Nanobody design against a predicted acetyltransferase

Target, a predicted acetyltransferase: MSHDGSAMNEAPAAPTVIRNDERNRYELKDGDELAGFAVFELSEGGRIAFTHTQIDKAFRGRGFGDIIASESLADAARRGETIVPLCPFIASYLKDHEVPGGVIDWPDESDAQESATTGESAG

Starting nanobody, numbered sequentially along the chain: QVQLVESGGGVVQAGGSLRLSCAASGSLSNILRLAWYRQAPGNVRRLVAAIIVSYGYTNYEDSVRGRFTISRDNAENTVSLQMNSLKPEDTAIYYCNVLQEQEGEIGLEESWGQGTQVTVSS

In silico complex, binder last:
């Protein structure tokens, strides 16, 4: 039981984002807890299609959506993969942020923008 | 639970056509993606074609692009794969696949059919 907090009671460490190729998703973890994920599909020609993003409702409002988008897209770019933004959250993120070194293969605008509810499709 | 039943497989000569169909039933809320995969002997299962349901976006493996067409009939809860200009290298077991959100918690549920054989003879 902690009683004397001391200066070492800082905020928890930033969440981590790890690519899970067996489950075809980037996973965002806050400590040991899965807080969100971004689902992808790989195809020939080095393409990675981001199809769905979820943030657990208990973890919303903490900027975790932007963290998983920025980290997963940066990782895909580092791997030399061509990013296909098929989920509304990732597509919206890319309209406001650049991915250095990233190659983006935008789908038809009607396909990418069917929902206006960013974040809600994430969970 | 989602149940998937494929049909339409068979034997066809090279250059021929087949239409695969997949009937989906059960708890079908919040479907995110409908897809066909295939597995040739000695190979891993690979994506052939997919529909992202919310956006109608289709994605195809490069080797089938222009020859195969994935489509969905929402009224019948079916997904189909029209396969034209078939080649011997298209010989495989074809599997229907559905991806949907889990209810009540973070997560996804992936469902698979039992597969239907497609054999393309030269």
């Amino acid at each position: 039981m902690s009683h004397d907090g001391s200066a070492m009671n800082e905020a928890p460490a930033a969440p981590t984002v790890i690519r899970n190729d067996e489950r075809n998703r980037y996973e965002l973890k806050d400590g040991d807890e899965l807080a969100g994920f971004a689902v992808f599909e790989l195809s020939e020609g080095g393409r990675i299609a981001f199809t769905h993003t979820q943030i657990d409702k208990a973890f919303r409002g903490r900027g975790f959506g932007d963290i998983i988008a920025s980290e997963s897209l940066a990782d895909a770019a580092r791997r030399g993969e061509t990013i296909v933004p098929l989920c509304p959250f990732i597509a919206s993120y890319l309209k406001d942020h650049e991915v250095p070194g990233g190659v983006i293969d935008w789908p038809d605008e009607s396909d990418a923008q069917e929902s206006a509810t960013t974040g809600e499709s994430a969970g | 639970q989602v149940q998937l039943v494929e049909s339409g497989g068979g034997v066809v000569q090279a250059g021929g056509s087949l239409r695969l169909s997949c009937a989906a039933s059960g708890s079908l809320s919040n479907i995110l993606r409908l897809a066909w995969y295939r597995q040739a002997p000695g190979n891993v299962r690979r994506l052939v074609a997919a529909i992202i349901v919310s956006y109608g976006y289709t994605n195809y493996e490069d080797s089938v692009r222009g020859r195969f067409t994935i489509s969905r009939d929402n009224a019948e809860n079916t997904v189909s794969l029209q396969m034209n200009s078939l080649k011997p290298e298209d010989t495989a077991i074809y599997y229907c696949n559905v991806l949907q959100e889990q209810e009540g918690e973070i997560g996804l549920e992936e469902s698979w059919g039992q597969g239907t054989q497609v054999t393309v003879s030269s």

All structures and binding outcomes here are computed, not measured.

Trial 1. The edits are G to S at position 56 (CDR2) and L to M at position 108 (CDR3). Predicted consequence: weakened binding. In the starting design, binder L108 rests against F37 on a target strand, while binder G56 has no stable partner. The variant cannot be placed reliably on the target, and neither edit can be blamed alone. The starting design remains the incumbent.

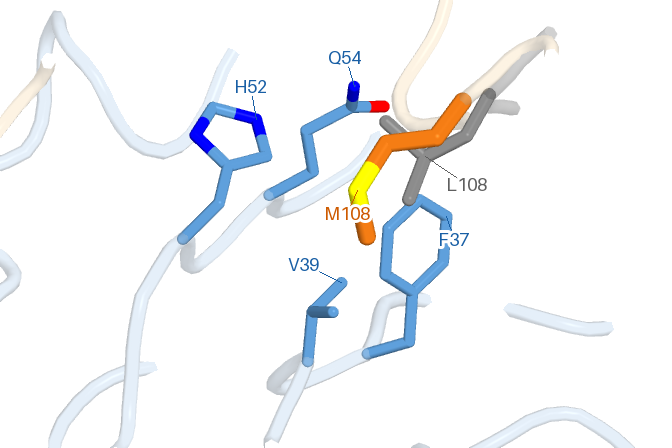
L to M at position 108, overlaid on the earlier pose, with the old side chain gray, the new one orange and target F37, V39, H52 and Q54 blue. Each close-up shows one of several predicted models, with close polar atoms joined by dashes; the description keeps to bonds found in a majority of the models.

Trial 2. With Y to S at position 55 and Y to D at position 57, both in CDR2, predicted affinity sinks below the incumbent's. Both tyrosines lie against target loop residue L86, and binder Y55 also reaches P88 in a target helix. No dependable pose emerges, but small polar side chains would plausibly cover this nonpolar patch poorly.

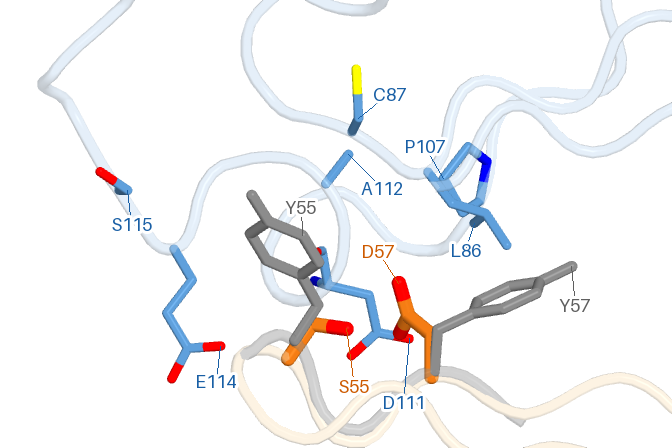
Y to S at position 55 and Y to D at position 57, overlaid on the earlier pose near target L86 and C87.

Trial 3. S to H at position 54 and Y to L at position 57 are expected to make the nanobody a looser binder than the incumbent. Binder S54, in CDR2, has no lasting contact to lose, and the variant's placement is uncertain. Leucine is nonpolar but may not replace the ring against target L86, although the histidine could also be responsible.

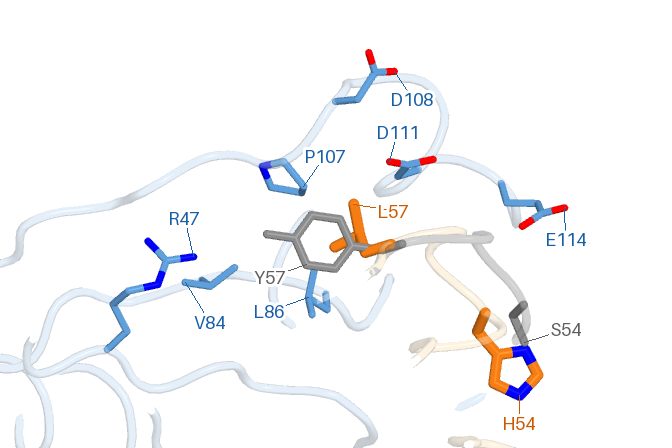
S to H at position 54 and Y to L at position 57, overlaid on the earlier pose near target R47, V84 and L86.

Trial 4. Edit: Y to N at position 57. Computed verdict: destabilizing for binding. The variant again lacks a trustworthy pose, but this time the loss belongs to one position. A short amide probably cannot supply the broad surface that binder Y57 lays on target L86. The starting design stays in place.

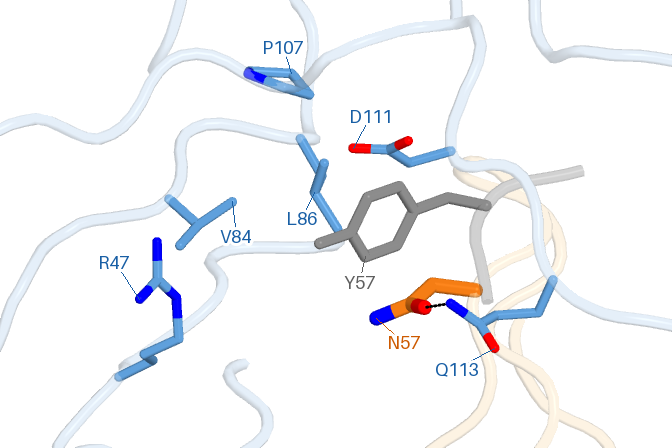
Y to N at position 57, with target R47, V84, L86 and P107.

Trial 5. Modelling says that Y to N at position 55, together with I to F at position 106 (CDR3), strengthens the interface. Binder F106 keeps the isoleucine's contacts with target G36, F37, Q54 and D56 and adds L34, A35 and I55. Binder N55 trades packing on target L86 and P88 for a hydrogen bond to the L86 backbone. The pose shifts: binder L47 meets target E41, binder N59 meets target L86, and binder D62 leaves the like-charged target E44. Hydrogen bonds from binder E101 to target H52 and from binder G107 to target Q54 disappear. The ring's wider reach across the strands is a plausible source of the gain, though it is not isolated. Both edits carry forward.

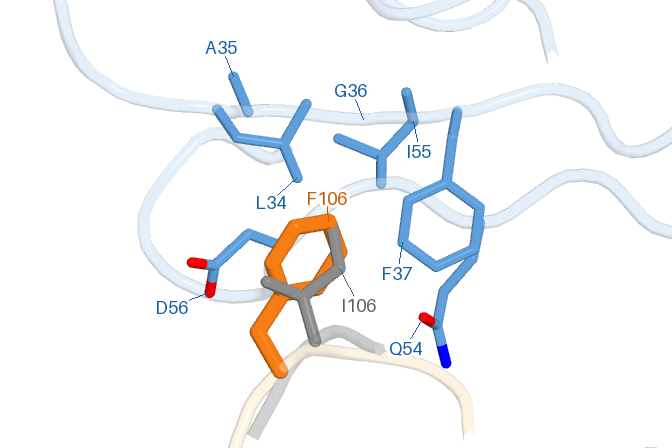
I to F at position 106, with target L34 to F37 and Q54 to D56.

Trial 6. The predicted consequence of S to F at position 29, in CDR1, is strengthened binding. Neither side chain holds a steady contact with the target, so the contacts do not explain the result. F29 joins the incumbent.

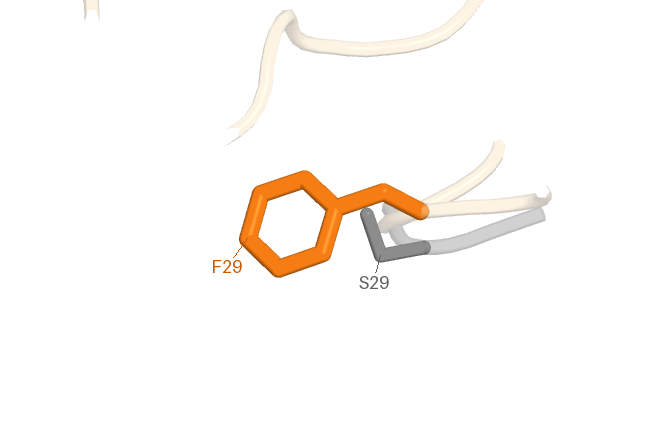
S to F at position 29, with no target residue near enough to draw.

Trial 7. For the variant with T to A at position 58 (CDR2) and F to G at position 106, computed affinity falls far below the incumbent's. Binder T58 only grazes target L86, D111 and Q113, whereas binder F106 covers a broad stretch of the target's strands. Removing that ring seems the likelier cause, but the edits come together and the variant has no reliable pose.

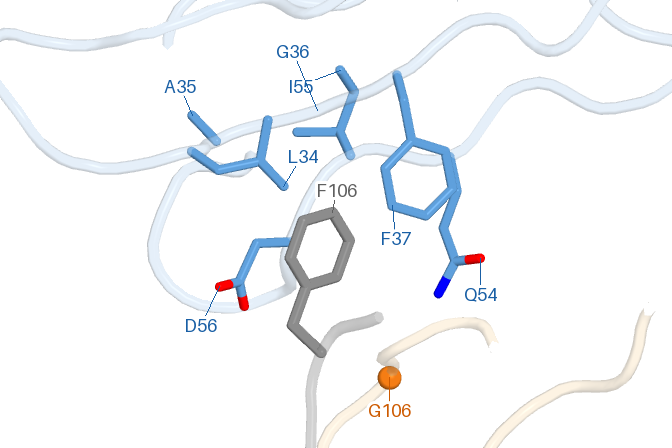
F to G at position 106, overlaid on the earlier pose near target L34 to F37 and Q54 to D56.

Trial 8. G to Y at position 107, in CDR3, is predicted to make a far looser binder than the incumbent. The glycine just brushes target F37, and the tyrosine variant finds no convincing placement. There may be no room for a large side chain here, or the loop may need a backbone shape that glycine adopts more easily.

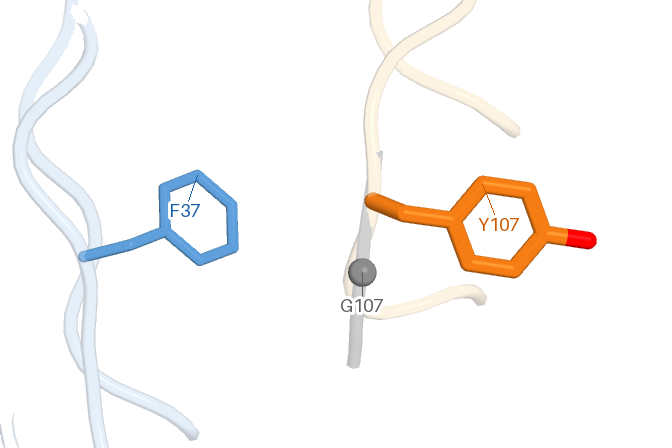
G to Y at position 107, with target F37.

Trial 9. Edit: E to H at position 101, in CDR3. Predicted verdict: strongly destabilizing for binding. Both side chains make only glancing contact with target H52 and Q54. Elsewhere, binder L108 gains packing on target H52, and binder N59 loses a hydrogen bond to target E41. That bond or the missing negative charge may matter, but the local contacts do not account for so large a drop.

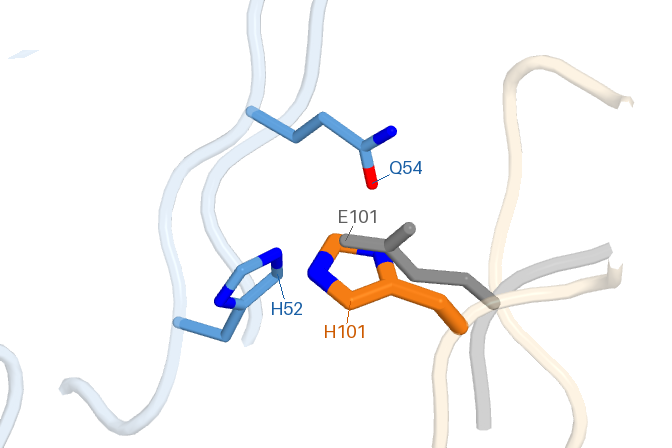
E to H at position 101, with target H52 and Q54.

Trial 10. In the model, L to S at position 32 (CDR1) leaves the interface about as strong as the incumbent's. Serine still sits against target H52, as leucine does, and adds a hydrogen bond to it. The pose moves, bringing binder E101 and L108 onto that histidine and restoring the backbone bond from binder G107 to target Q54, while binder N59 loses its bond to target E41. Gains and losses appear to cancel, and the incumbent keeps L32.

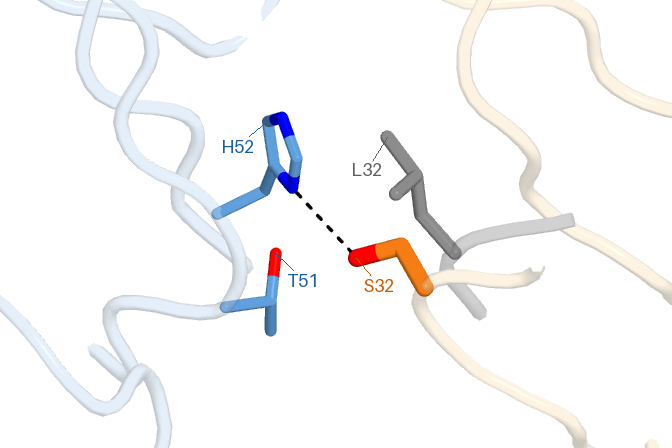
L to S at position 32, with target T51 and H52.

Trial 11. The edits are G to M at position 56 and F to T at position 106. Computed consequence: greatly weakened binding. Binder M56 retains the glycine's backbone hydrogen bond with target Q113 and adds packing there, and binder R33 gains packing on target E41. Binder T106 touches target F37 and D56 and hydrogen-bonds to D56, but gives up L34, A35, G36, Q54 and I55. The new contacts probably cannot repay the lost aromatic coverage, though neither edit is tested alone.

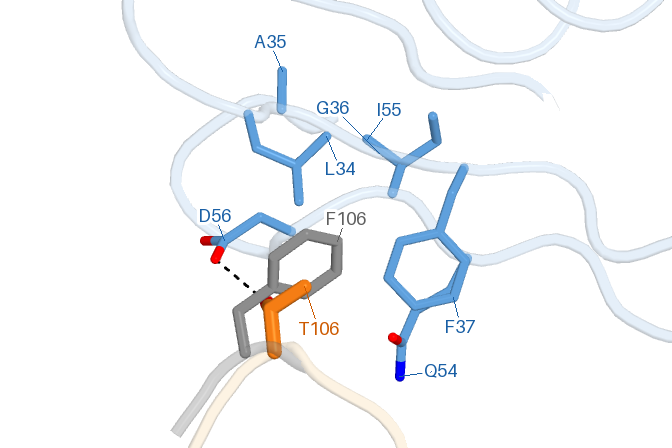
F to T at position 106, with target L34 to F37 and Q54 to D56.

Trial 12. With Y to W at position 57, affinity is expected to drop below the incumbent's. Both rings lie on target L86 and P107, and tryptophan reaches target A91 in place of A112. Binder R33 also gains packing on target E41. These contacts show no obvious defect, which suggests that ring size or shape matters beyond being aromatic. Y57 stays.

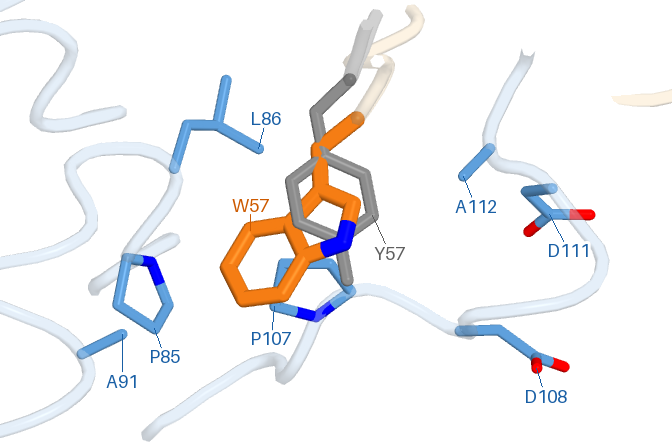
Y to W at position 57, with target L86, A91, P107 and A112.

Trial 13. N to Y at position 55 and E to K at position 105 (CDR3) are predicted to make a far tighter binder than the incumbent. Binder Y55 keeps the hydrogen bond to the target L86 backbone and also packs against that residue. Binder K105 skims target Q54, where the glutamate has no settled contact. In the shifted pose, binder Y57 leaves target P107, hydrogen-bonds to target S43 and meets A49, while binder N59 presses on target E41. Binder L47 and I52 lose their packing on target E41 and L86, respectively. Better coverage of L86 may help, as may a positive charge on a binder facing an acidic target, but the credit cannot be divided. Both edits carry forward.

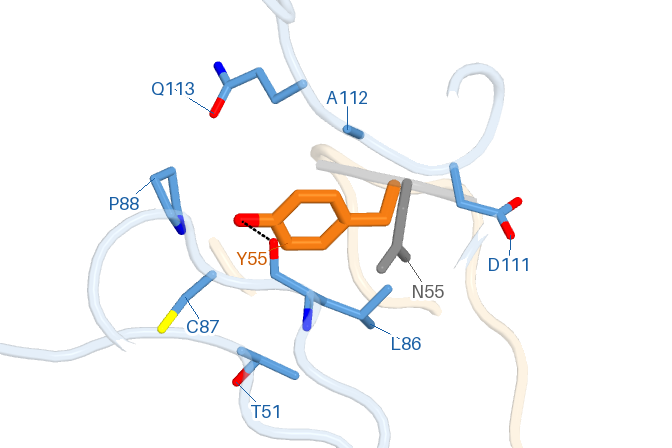
N to Y at position 55, with the old binder overlaid on the new pose near target T51, L86 and P88.

Trial 14. Edit: Y to F at position 55. Modelled verdict: roughly neutral for binding. Phenylalanine cannot hydrogen-bond to the target L86 backbone, but it stays against L86 and adds target T51. The hydroxyl therefore looks dispensable, perhaps because the added packing compensates. The incumbent retains Y55.

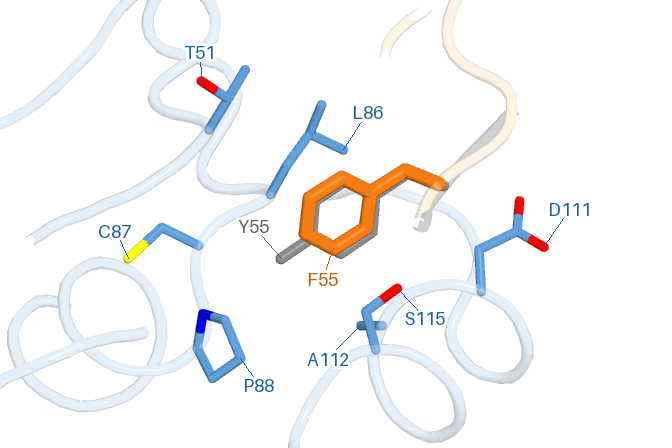
Y to F at position 55, with target T51, L86, C87 and P88.

Trial 15. Modelling indicates that Y to N at position 57, with K to Y at position 105, weakens the interface greatly. Binder N57 loses the tyrosine's bond to target S43 and its packing on A49, and hardly reaches L86. Binder Y105 finds no stable partner. As the pose changes, binder Y37 and L47 engage target E41 and binder N59 releases it, while binder Y55 gains target P88 but loses its bond to the L86 backbone. The loss fits trial 4, although removing the lysine may contribute.

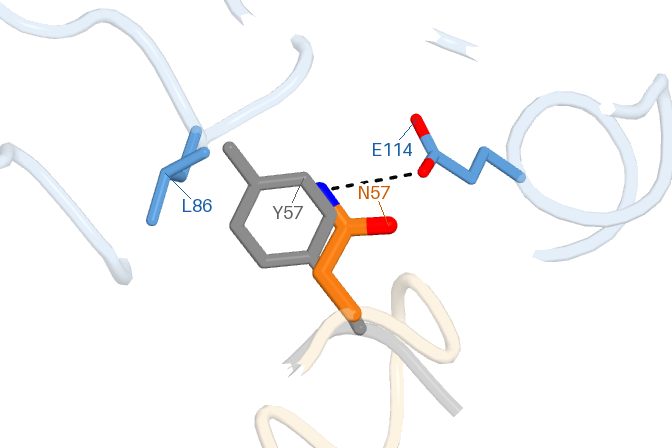
Y to N at position 57, with the old binder overlaid on the new pose near target L86 and E114.

Trial 16. The expected consequence of L to N at position 32 and G to R at position 107 is much weaker binding. In the incumbent, binder L32 leans on target H52 and the backbone of binder G107 hydrogen-bonds to target Q54. The variant yields no credible pose. Since position 32 tolerates serine and position 107 fares badly with tyrosine, arginine is the likelier culprit, though this remains an inference.

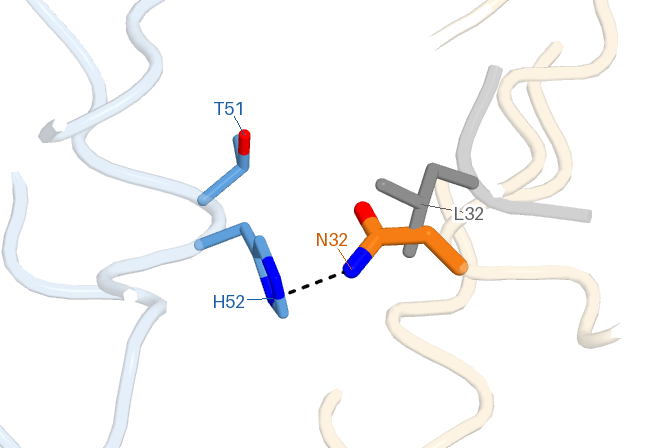
L to N at position 32, with target T51 and H52.

Trial 17. With Y to K at position 55 and Y to F at position 57, predicted affinity sinks far below the incumbent's. Binder K55 leaves target L86, touches P88 and forms a salt bridge with E109. Binder F57 keeps target L86 but exchanges S43 and A49 for P107 and A112. The altered pose costs binder N59 its packing on target E41 and S43 and its bond to the L42 backbone, and puts binder E61 near the like-charged target E44. Losing either the ring at 55 or the hydroxyl at 57 could drive this rearrangement, which the salt bridge apparently fails to offset.

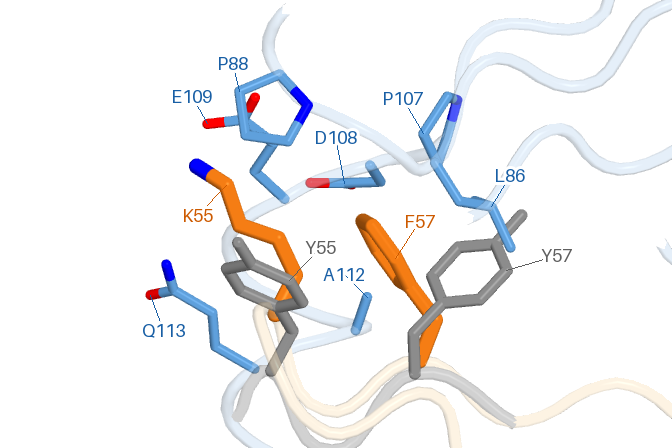
Y to K at position 55 and Y to F at position 57, with the old binder overlaid on the new pose near target L86, P88, P107 and E109.

The best design overall comes from trial 13 and is predicted to bind far better than the start. It carries S to F at position 29, E to K at position 105 and I to F at position 106, with position 55 back at tyrosine.

Final sequence: QVQLVESGGGVVQAGGSLRLSCAASGSLFNILRLAWYRQAPGNVRRLVAAIIVSYGYTNYEDSVRGRFTISRDNAENTVSLQMNSLKPEDTAIYYCNVLQEQEGKFGLEESWGQGTQVTVSS

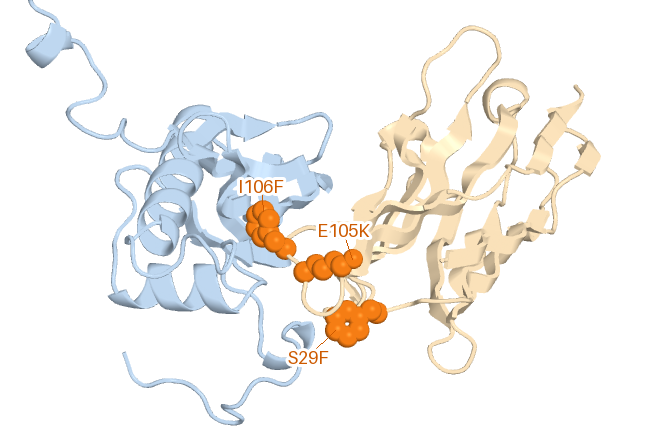
The final complex, with the target pale blue, the binder pale orange and side chains that differ from the start as orange spheres.

For this target, the predictions favor aromatic coverage of two patches. In CDR3, binder F106 spreads over target L34 to F37 and Q54 to D56. Next to it, binder G107 bonds through its backbone to target Q54, and binder L108 rests on target F37. In CDR2, two rings cover target L86: tyrosine or phenylalanine serves at position 55, while position 57 prefers tyrosine, which also reaches target A49 and hydrogen-bonds to S43.

Polar and basic side chains meet the target's acidic strand in the confidently modelled final interface. Binder R33 and R65 form salt bridges with target E41 and E44, respectively, and binder N59 hydrogen-bonds to target E41 and the L42 backbone. Binder I52 adds packing on target E41 and T51. Against target H52, leucine or serine suits binder position 32, and glutamate is favored over histidine at 101. Binder F29 is favored for no evident contact reason, and K105 is supported only alongside other edits.

The predictions argue against shrinking position 106, adding bulk at 107, replacing Y57, or trading broad ring packing for a lone hydrogen bond or salt bridge.